How does a small antibody domain hold a surface that mixes oily side chains with charges and exposed backbone? Nonpolar groups gain from being buried, while polar groups need partners to replace the water they lose. That is the problem at this site on a VOC domain-containing protein, and our binder is a nanobody. Every structure here is computed, and every verdict on binding comes from a prediction of the interface rather than a measurement.

The target: MSRMLFVNLPVADLPASMAFYAALGFENNPQFTDETAACMVWSEAIYVMLLTHEKWRTFTDRPIPPSHSSEVMLALSHESRDIVDAVNEAAARHGGSADINPRQDLGFMYSRSLADPDGHVWEMMWMDMSAMENS

The starting nanobody: EVQLVESGGGLVQPGGSLRLSCAASGRTSSITFNGWFRQAPGKGRELVASINVKNGKKYYPDSVEGRFTISRDNAKRMVYLQMNSLRAEDTAVYYCAAFRFLPPLYFYEYWGQGTQVTVSS

Predicted structure:
Amino acid sequence: MSRMLFVNLPVADLPASMAFYAALGFENNPQFTDETAACMVWSEAIYVMLLTHEKWRTFTDRPIPPSHSSEVMLALSHESRDIVDAVNEAAARHGGSADINPRQDLGFMYSRSLADPDGHVWEMMWMDMSAMENS
Amino acid sequence: EVQLVESGGGLVQPGGSLRLSCAASGRTSSITFNGWFRQAPGKGRELVASINVKNGKKYYPDSVEGRFTISRDNAKRMVYLQMNSLRAEDTAVYYCAAFRFLPPLYFYEYWGQGTQVTVSS
Repeated sequence: MSRMLFVNLPVADLPASMAFYAALGFENNPQFTDETAACMVWSEAIYVMLLTHEKWRTFTDRPIPPSHSSEVMLALSHESRDIVDAVNEAAARHGGSADINPRQDLGFMYSRSLADPDGHVWEMMWMDMSAMENS
Repeated sequence: EVQLVESGGGLVQPGGSLRLSCAASGRTSSITFNGWFRQAPGKGRELVASINVKNGKKYYPDSVEGRFTISRDNAKRMVYLQMNSLRAEDTAVYYCAAFRFLPPLYFYEYWGQGTQVTVSS
């Protein structure tokens, strides 16, 4: 079995969160989606599982934090600066927040931060990897 | 250890030109990117030009595109910034930078002391 990452996120409004993640470029897998949970696919190995609060609580007693608190920030790589910008602006149009941290541009690396409707933080980034091909 | 020393800053009228120079010394063979950054009073440091050392690809933000040009002379261990059509908003301390990129997300960074550029009539 190939190695996979599943990121489980508790969400207040499952249909709204599904639309948000679709706008960021995730694809819903309807085979693993119902009224309590939605599978949002980034790649063959990377998935976000959006869980209603009721469903989340079947897995853990740990409290769901308030939307302005974060334990983790998650990062995704993109093919260009333009895509980083487009995804950040899509977040603002679909009930999330753009630019929740200052932008970072070092020339070889570009990143912008966003939050989903429940306050989960994503760092969207691009890096120039071509200088590393000979090392 | 990489050391960077900028020169060429000064006072210039709007519409004028300046060429900044950056002399690099030390173990420069490990550098993967060079850049020029600037910091105006009350603002954060911002990128104005970068160059990929391996393939020569250059990047400029919209605010300077078409007016500034980064270049390198590898034999002389020099990095340059040609600044044309200067405007008052280009007034800042300009810094030369060098980066050794360590995938996936880490890098070492080296900075010069900065050189003042003032655009004023």

Numbering runs sequentially along each chain, not by an antibody scheme. Replacements are always in the binder, and each variant is built on and compared with the running best.

Q: The binder's Phe33, in CDR1, rests against target Phe108, Asp128 and Ala131. Does Phe33 to His strengthen the predicted hold on the target?

A: Yes, modelled binding strengthens, and this becomes the running best. His33 keeps target Phe108 and Ala131 but leaves Asp128, which forms a salt bridge with binder Lys57. Binder Asn52 loses hydrogen bonds to target Asp128 and Ser130. A smaller, more polar ring may suit this border between oily and charged surface.

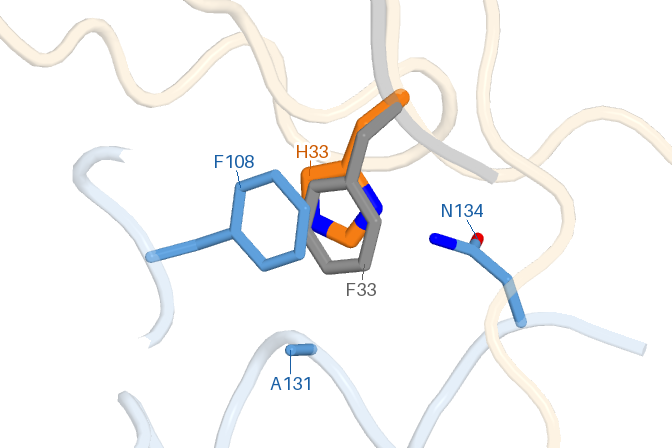
Phe33 to His near target Phe108, Ala131 and Asn134, with the old binder laid onto the new pose, the old side chain gray, the new orange and target residues blue. The close-ups each come from a single predicted structure, whose polar contacts are dashed; the discussion ignores those that don't recur across predictions.

Q: In CDR1, Ser29 has no steady contact and Thr32 touches target Asn134. Asn52 in CDR2 hydrogen-bonds to the backbone of target Ser130, and Phe99 in CDR3 meets target Leu106 and Phe108. Are Ser29 to Pro, Thr32 to Ser, Asn52 to Leu and Phe99 to Asn together deleterious to predicted binding?

A: Yes, severely, and they are dropped. The variant cannot be placed on the target with confidence. Losing a hydrogen-bonding group and an aromatic contact could both matter, but we cannot single out a cause.

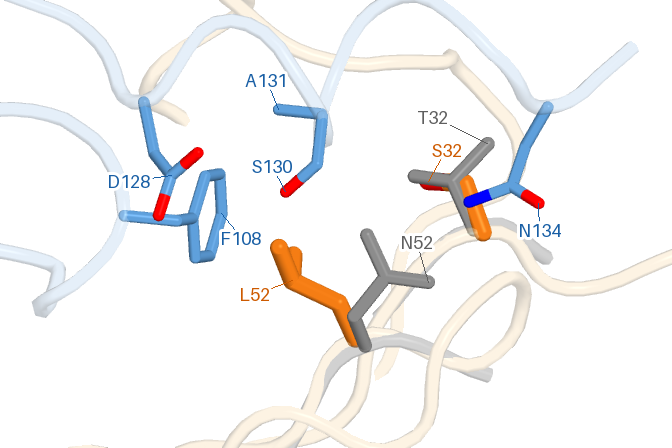
Asn52 to Leu and Thr32 to Ser, laid onto the earlier design's pose, near target Phe108, Asp128, Ser130, Ala131 and Asn134.

Q: Phe107 in CDR3 lies against target Gln104, Leu106 and Met109. Give me a call on Phe107 to Val: keep, cut, or indifferent?

A: Indifferent; predicted binding is flat, so Phe stays. Valine reaches only target Leu106, while binder Glu109 gains a hydrogen bond to target Gln104. Either that compensates, or the ring contributes little.

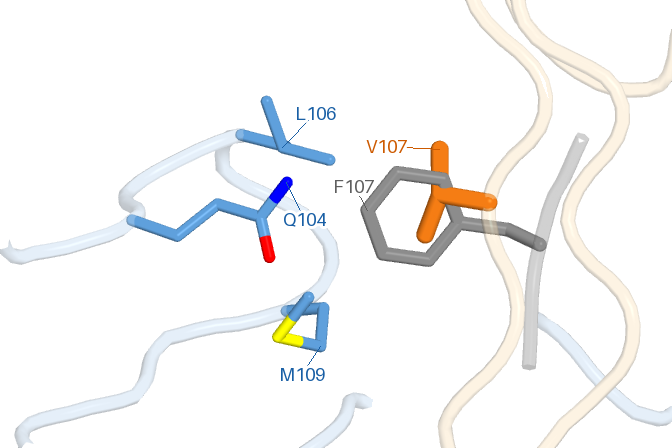
Phe107 to Val beside target Gln104, Leu106 and Met109.

Q: In CDR2, Lys57 forms its salt bridge with target Asp128, while Tyr59 hydrogen-bonds to that aspartate and touches target Gly107 and Phe108. In CDR3, Phe101 meets target Phe108, Met127 and Ala131, and Phe107 meets target Gln104, Leu106 and Met109. Do Lys57 to Tyr, Tyr59 to Gly, Phe101 to Arg and Phe107 to Tyr strengthen the modelled hold?

A: No, predicted binding gets far weaker, and we discard them. No reliable pose emerges. The set removes two partners of target Asp128 and brings a charge to an oily patch, all plausible costs that this variant cannot separate.

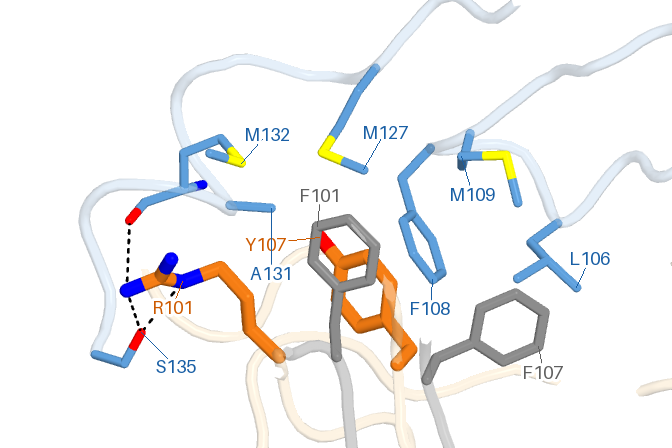
Phe101 to Arg and Phe107 to Tyr, with target Leu106, Phe108, Met109, Met127, Ala131, Met132 and Ser135.

Q: Lys54 in CDR2 only grazes target Glu133 and Asn134. Is Lys54 to Arg deleterious to computed binding?

A: No, it is predicted to be neutral, and the running best stands. Arginine finds no lasting contact, so we have probably traded one water-exposed positive charge for another.

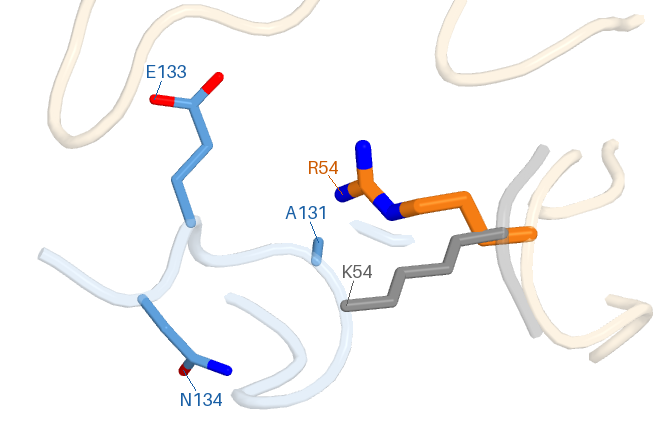
Lys54 to Arg near target Ala131, Glu133 and Asn134.

Q: His33 sits on target Phe108 and Ala131, and Pro104 in CDR3 on target Met127. What is your call on His33 to Ser with Pro104 to Phe: keep, cut, or indifferent?

A: Cut; predicted binding worsens greatly. Serine retains only target Phe108, and the new phenylalanine just brushes target Met125 and Met127. Despite some gains elsewhere, binder Ser50 loses its hydrogen bond to the backbone of target Leu106. Lost ring packing, a loosened loop or both may be responsible.

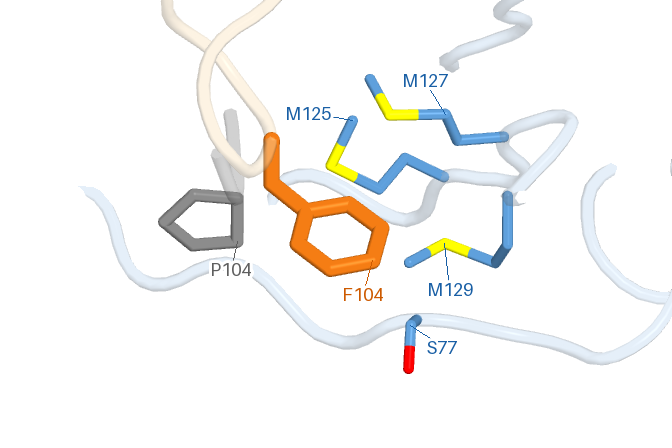
Pro104 to Phe with target Ser77, Met125, Met127 and Met129.

Q: Lys54 skims target Glu133 and Asn134, while Tyr59 touches target Gly107 and Phe108 and hydrogen-bonds to Asp128. Does Lys54 to Arg with Tyr59 to Phe strengthen the predicted grip?

A: No, modelled binding gets weaker, and neither is kept. Arg54 hardly reaches target Asn134. Phe59 lies against target Arg81 and Gly107 but has no hydroxyl for Asp128, and binder Ser50 again loses its backbone bond. Since Arg54 alone was neutral, the missing hydroxyl is the likelier cause.

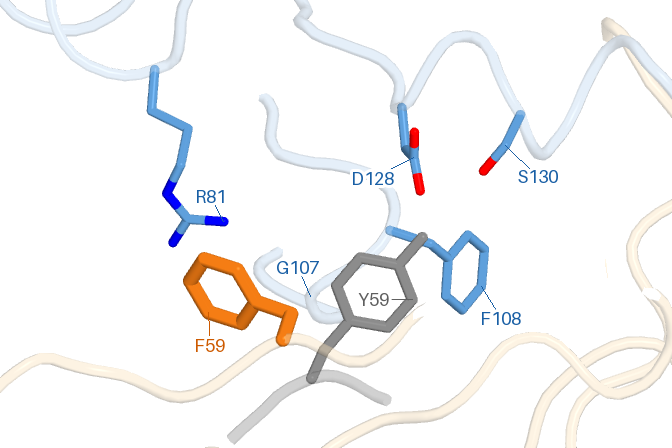
Tyr59 to Phe among target Arg81, Gly107, Phe108, Asp128 and Ser130.

Q: Phe107 still covers target Gln104, Leu106 and Met109. Is Phe107 to Ser deleterious to modelled binding?

A: No, it is neutral in the prediction, and Phe remains. Serine makes no steady contact; binder Ser50 gains target Phe108, and binder Leu105 loses target Met125. With valine also tolerated, the ring seems dispensable. A contact can be visible without contributing much.

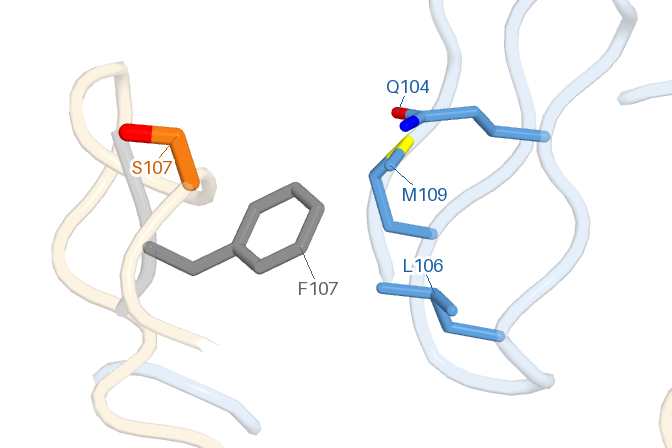
Phe107 to Ser beside target Gln104, Leu106 and Met109.

Q: Phe101 nestles against target Phe108, Met127 and Ala131. Give me a call on Phe101 to Leu: keep, cut, or indifferent?

A: Indifferent; computed binding is flat, and we stay with Phe. Leucine gives up target Ala131 but holds Phe108 and Met127, suggesting that a nonpolar side chain can serve here without being aromatic.

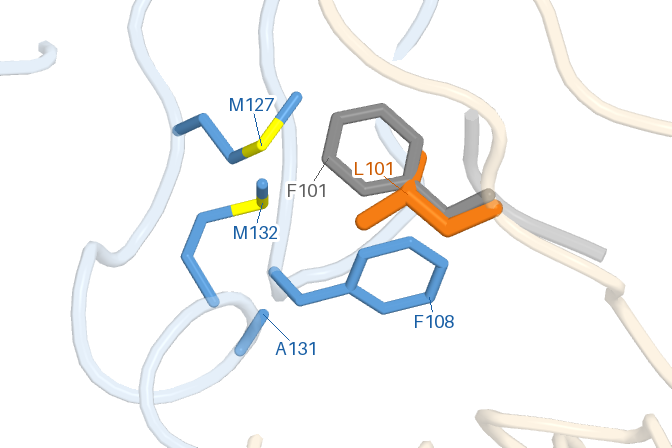
Phe101 to Leu with target Phe108, Met127, Ala131 and Met132.

Q: Lys54 lightly touches target Glu133 and Asn134, and Leu105 in CDR3 rests on target Ala75 and Met125. Does Lys54 to Arg with Leu105 to Phe strengthen the computed hold?

A: Yes, predicted binding strengthens, and both enter the running best. Arg54 only brushes target Asn134, while Phe105 sits on target Met125. Nearby contacts reshuffle: binder Phe101 gains target Met132 as binder Pro103 loses it, and binder Ser50 and Phe107 reach target Phe108. Arg54 alone was neutral, so Phe105 probably drives the gain, perhaps by laying a broader face on methionine.

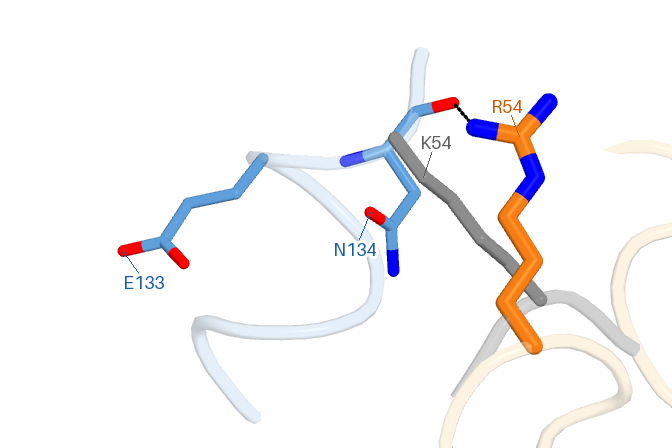
Lys54 to Arg near target Glu133 and Asn134.

Q: In this running best, His33 still contacts target Phe108 and Ala131. Is His33 to Phe deleterious to predicted binding?

A: Yes, it is computed to be deleterious, so His stays. Phenylalanine touches the same two residues, and the contacts do not explain the loss. The result does agree with the earlier preference for histidine.

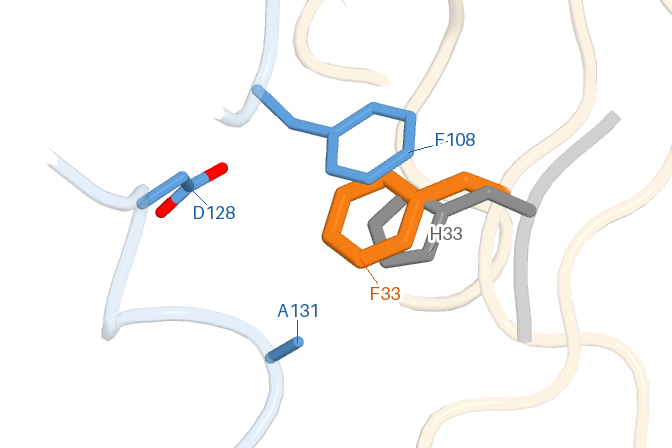
His33 to Phe beside target Phe108, Asp128 and Ala131.

Q: Take the same His33, against target Phe108 and Ala131. What is your call on His33 to Ile: keep, cut, or indifferent?

A: Cut; modelled binding worsens. Isoleucine loses target Ala131. Binder Phe107 gains contacts, but Ser50 and Phe99 lose target Phe108, and Tyr59 loses its hydrogen bond to target Asp128. A branched side chain may fit poorly where a flat ring sat, unsettling its neighbors.

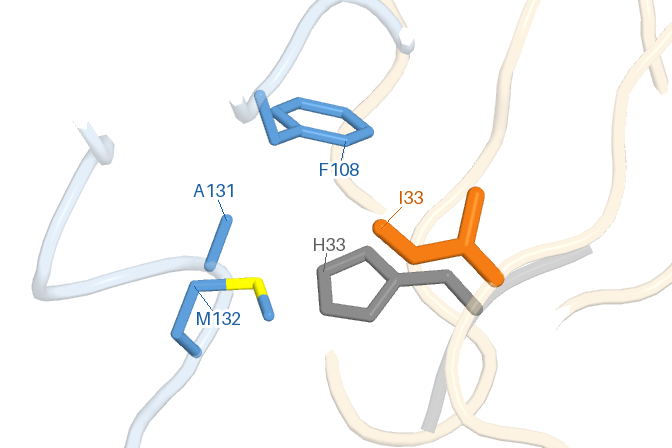
His33 to Ile with target Phe108, Ala131 and Met132.

Q: Pro104 now makes only glancing contact with target Met127 and Met132. Does Pro104 to Ile strengthen the predicted hold?

A: No, computed binding gets weaker, and proline stays. Isoleucine has no steady partner, and the binder's framework Leu47 loses target Asp105. Proline restricts the backbone, so its value may lie in shaping CDR3, which would also fit the poor showing of the variant carrying Phe104.

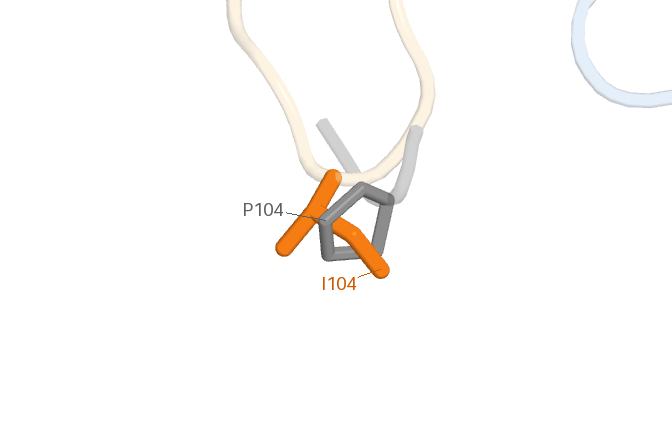
Pro104 to Ile, with no target residue close enough to be drawn.

Q: His33 meets target Phe108 and Ala131, Asn52 skims target Ser130 and Ala131, and Pro103 and Tyr108 in CDR3 have no steady contacts. Are His33 to Phe, Asn52 to Ser, Pro103 to Ala and Tyr108 to Arg together deleterious to modelled binding?

A: No; they are predicted to be advantageous, and all four join the running best. Phe33 adds target Met132, while Ala103 and Arg108 remain without steady partners. Ser52 hydrogen-bonds to the backbone of target Ala131, and binder Arg54 and Asn55 gain bonds to the backbone of target Met132 and Ser130, respectively. The shorter serine may let CDR2 settle closer, though no replacement can claim the credit. Notice that Phe33, unfavorable alone, is accommodated in this company.

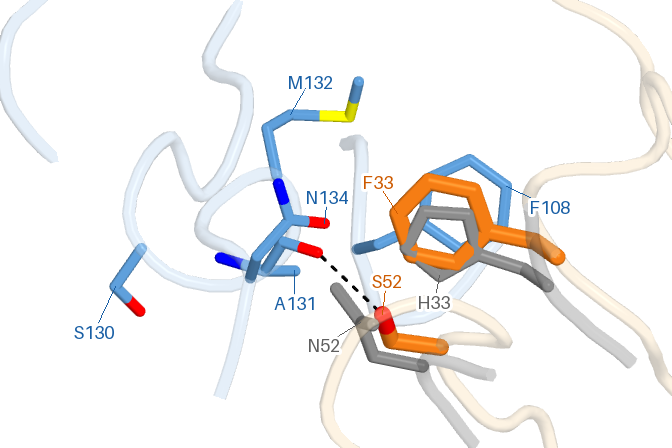
His33 to Phe and Asn52 to Ser among target Phe108, Ser130, Ala131, Met132 and Asn134.

Q: Phe105 now spans target Ser77, Met109, Met125, Trp126 and Met127. Give me a call on Phe105 to Tyr: keep, cut, or indifferent?

A: Indifferent; predicted binding is flat, and Phe is retained. Tyrosine touches the same residues, so the ring probably does the work, with the hydroxyl adding little.

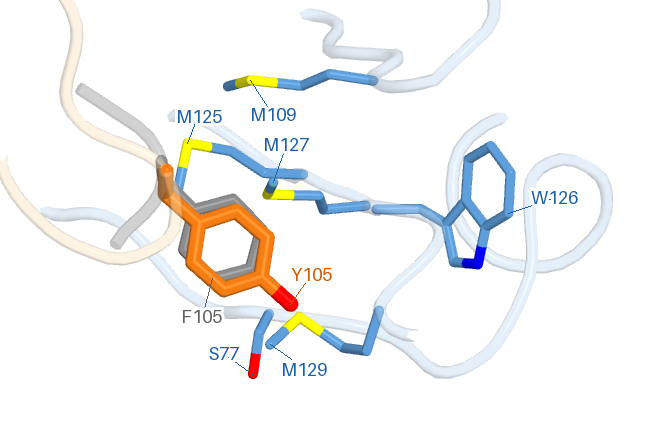
Phe105 to Tyr against target Ser77, Met109, Met125, Trp126, Met127 and Met129.

Q: Phe101 now lies against target Met127 and Met132. Does Phe101 to Met strengthen the modelled hold?

A: Yes, predicted binding strengthens, and it is carried forward. Methionine keeps both partners; binder Leu47 regains target Asp105, and binder Phe105 loses target Met109. Those shifts hardly explain the gain. An unbranched, flexible chain may mold to the two methionines better than a ring, whereas branched leucine merely matched the ring in an earlier setting.

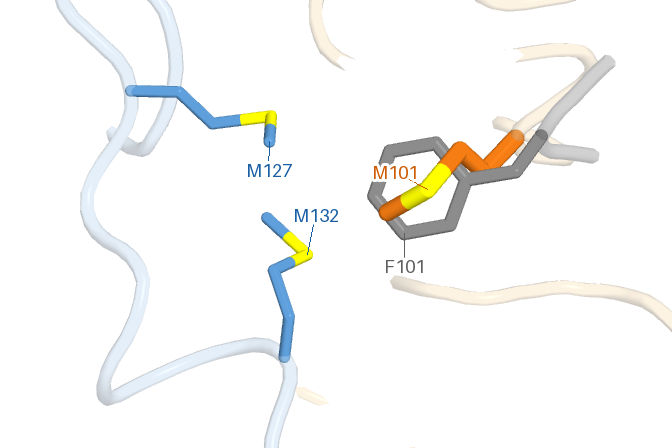
Phe101 to Met beside target Met127 and Met132.

That variant is the best overall, with predicted binding far better than the start and a confidently modelled interface. It carries Asn52 to Ser, Lys54 to Arg, Phe101 to Met, Pro103 to Ala, Leu105 to Phe and Tyr108 to Arg.

Its sequence: EVQLVESGGGLVQPGGSLRLSCAASGRTSSITFNGWFRQAPGKGRELVASISVRNGKKYYPDSVEGRFTISRDNAKRMVYLQMNSLRAEDTAVYYCAAFRMLAPFYFREYWGQGTQVTVSS

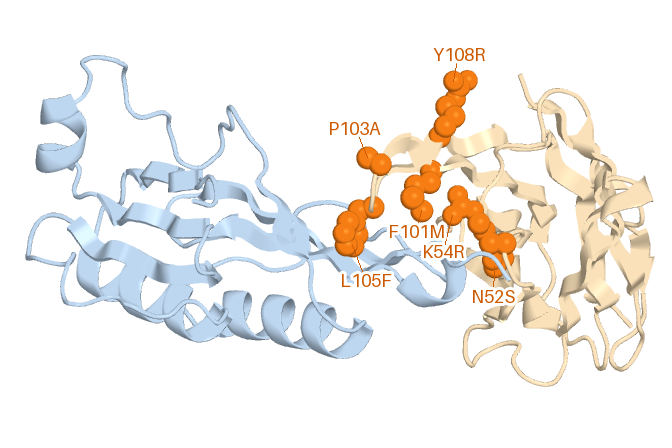
The whole final complex, with the target pale blue, the binder pale orange and side chains that differ from the start as orange spheres.

So what does this target want? The predictions favor nonpolar cover for its methionines: an aromatic ring at binder position 105 over target Met125 and Met127, and flexible Met101 against target Met127 and Met132. Target Leu106 is covered by binder Phe33, Phe37, Leu47 and Phe99, the middle two supplied by the framework. Position 33, which also meets target Phe108, favors a ring: histidine in direct comparisons, although phenylalanine serves in the final combination.

Along the polar edge, the predictions favor hydrogen-bonding side chains in CDR2. Binder Ser50 bonds to the backbone of target Leu106, while Ser52, Arg54 and Asn55 engage the target backbone between Ser130 and Ser135. Binder Lys57 pairs with target Asp128, and Tyr59 ends up hydrogen-bonded to target Arg81, though several of these residues were never tested alone.

Binder position 107 appears to tolerate small side chains. The predictions argue against removing the hydroxyl of binder Tyr59, putting isoleucine at 33, replacing Pro104 with something bulky, or stripping polar partners and nonpolar cover at the same time.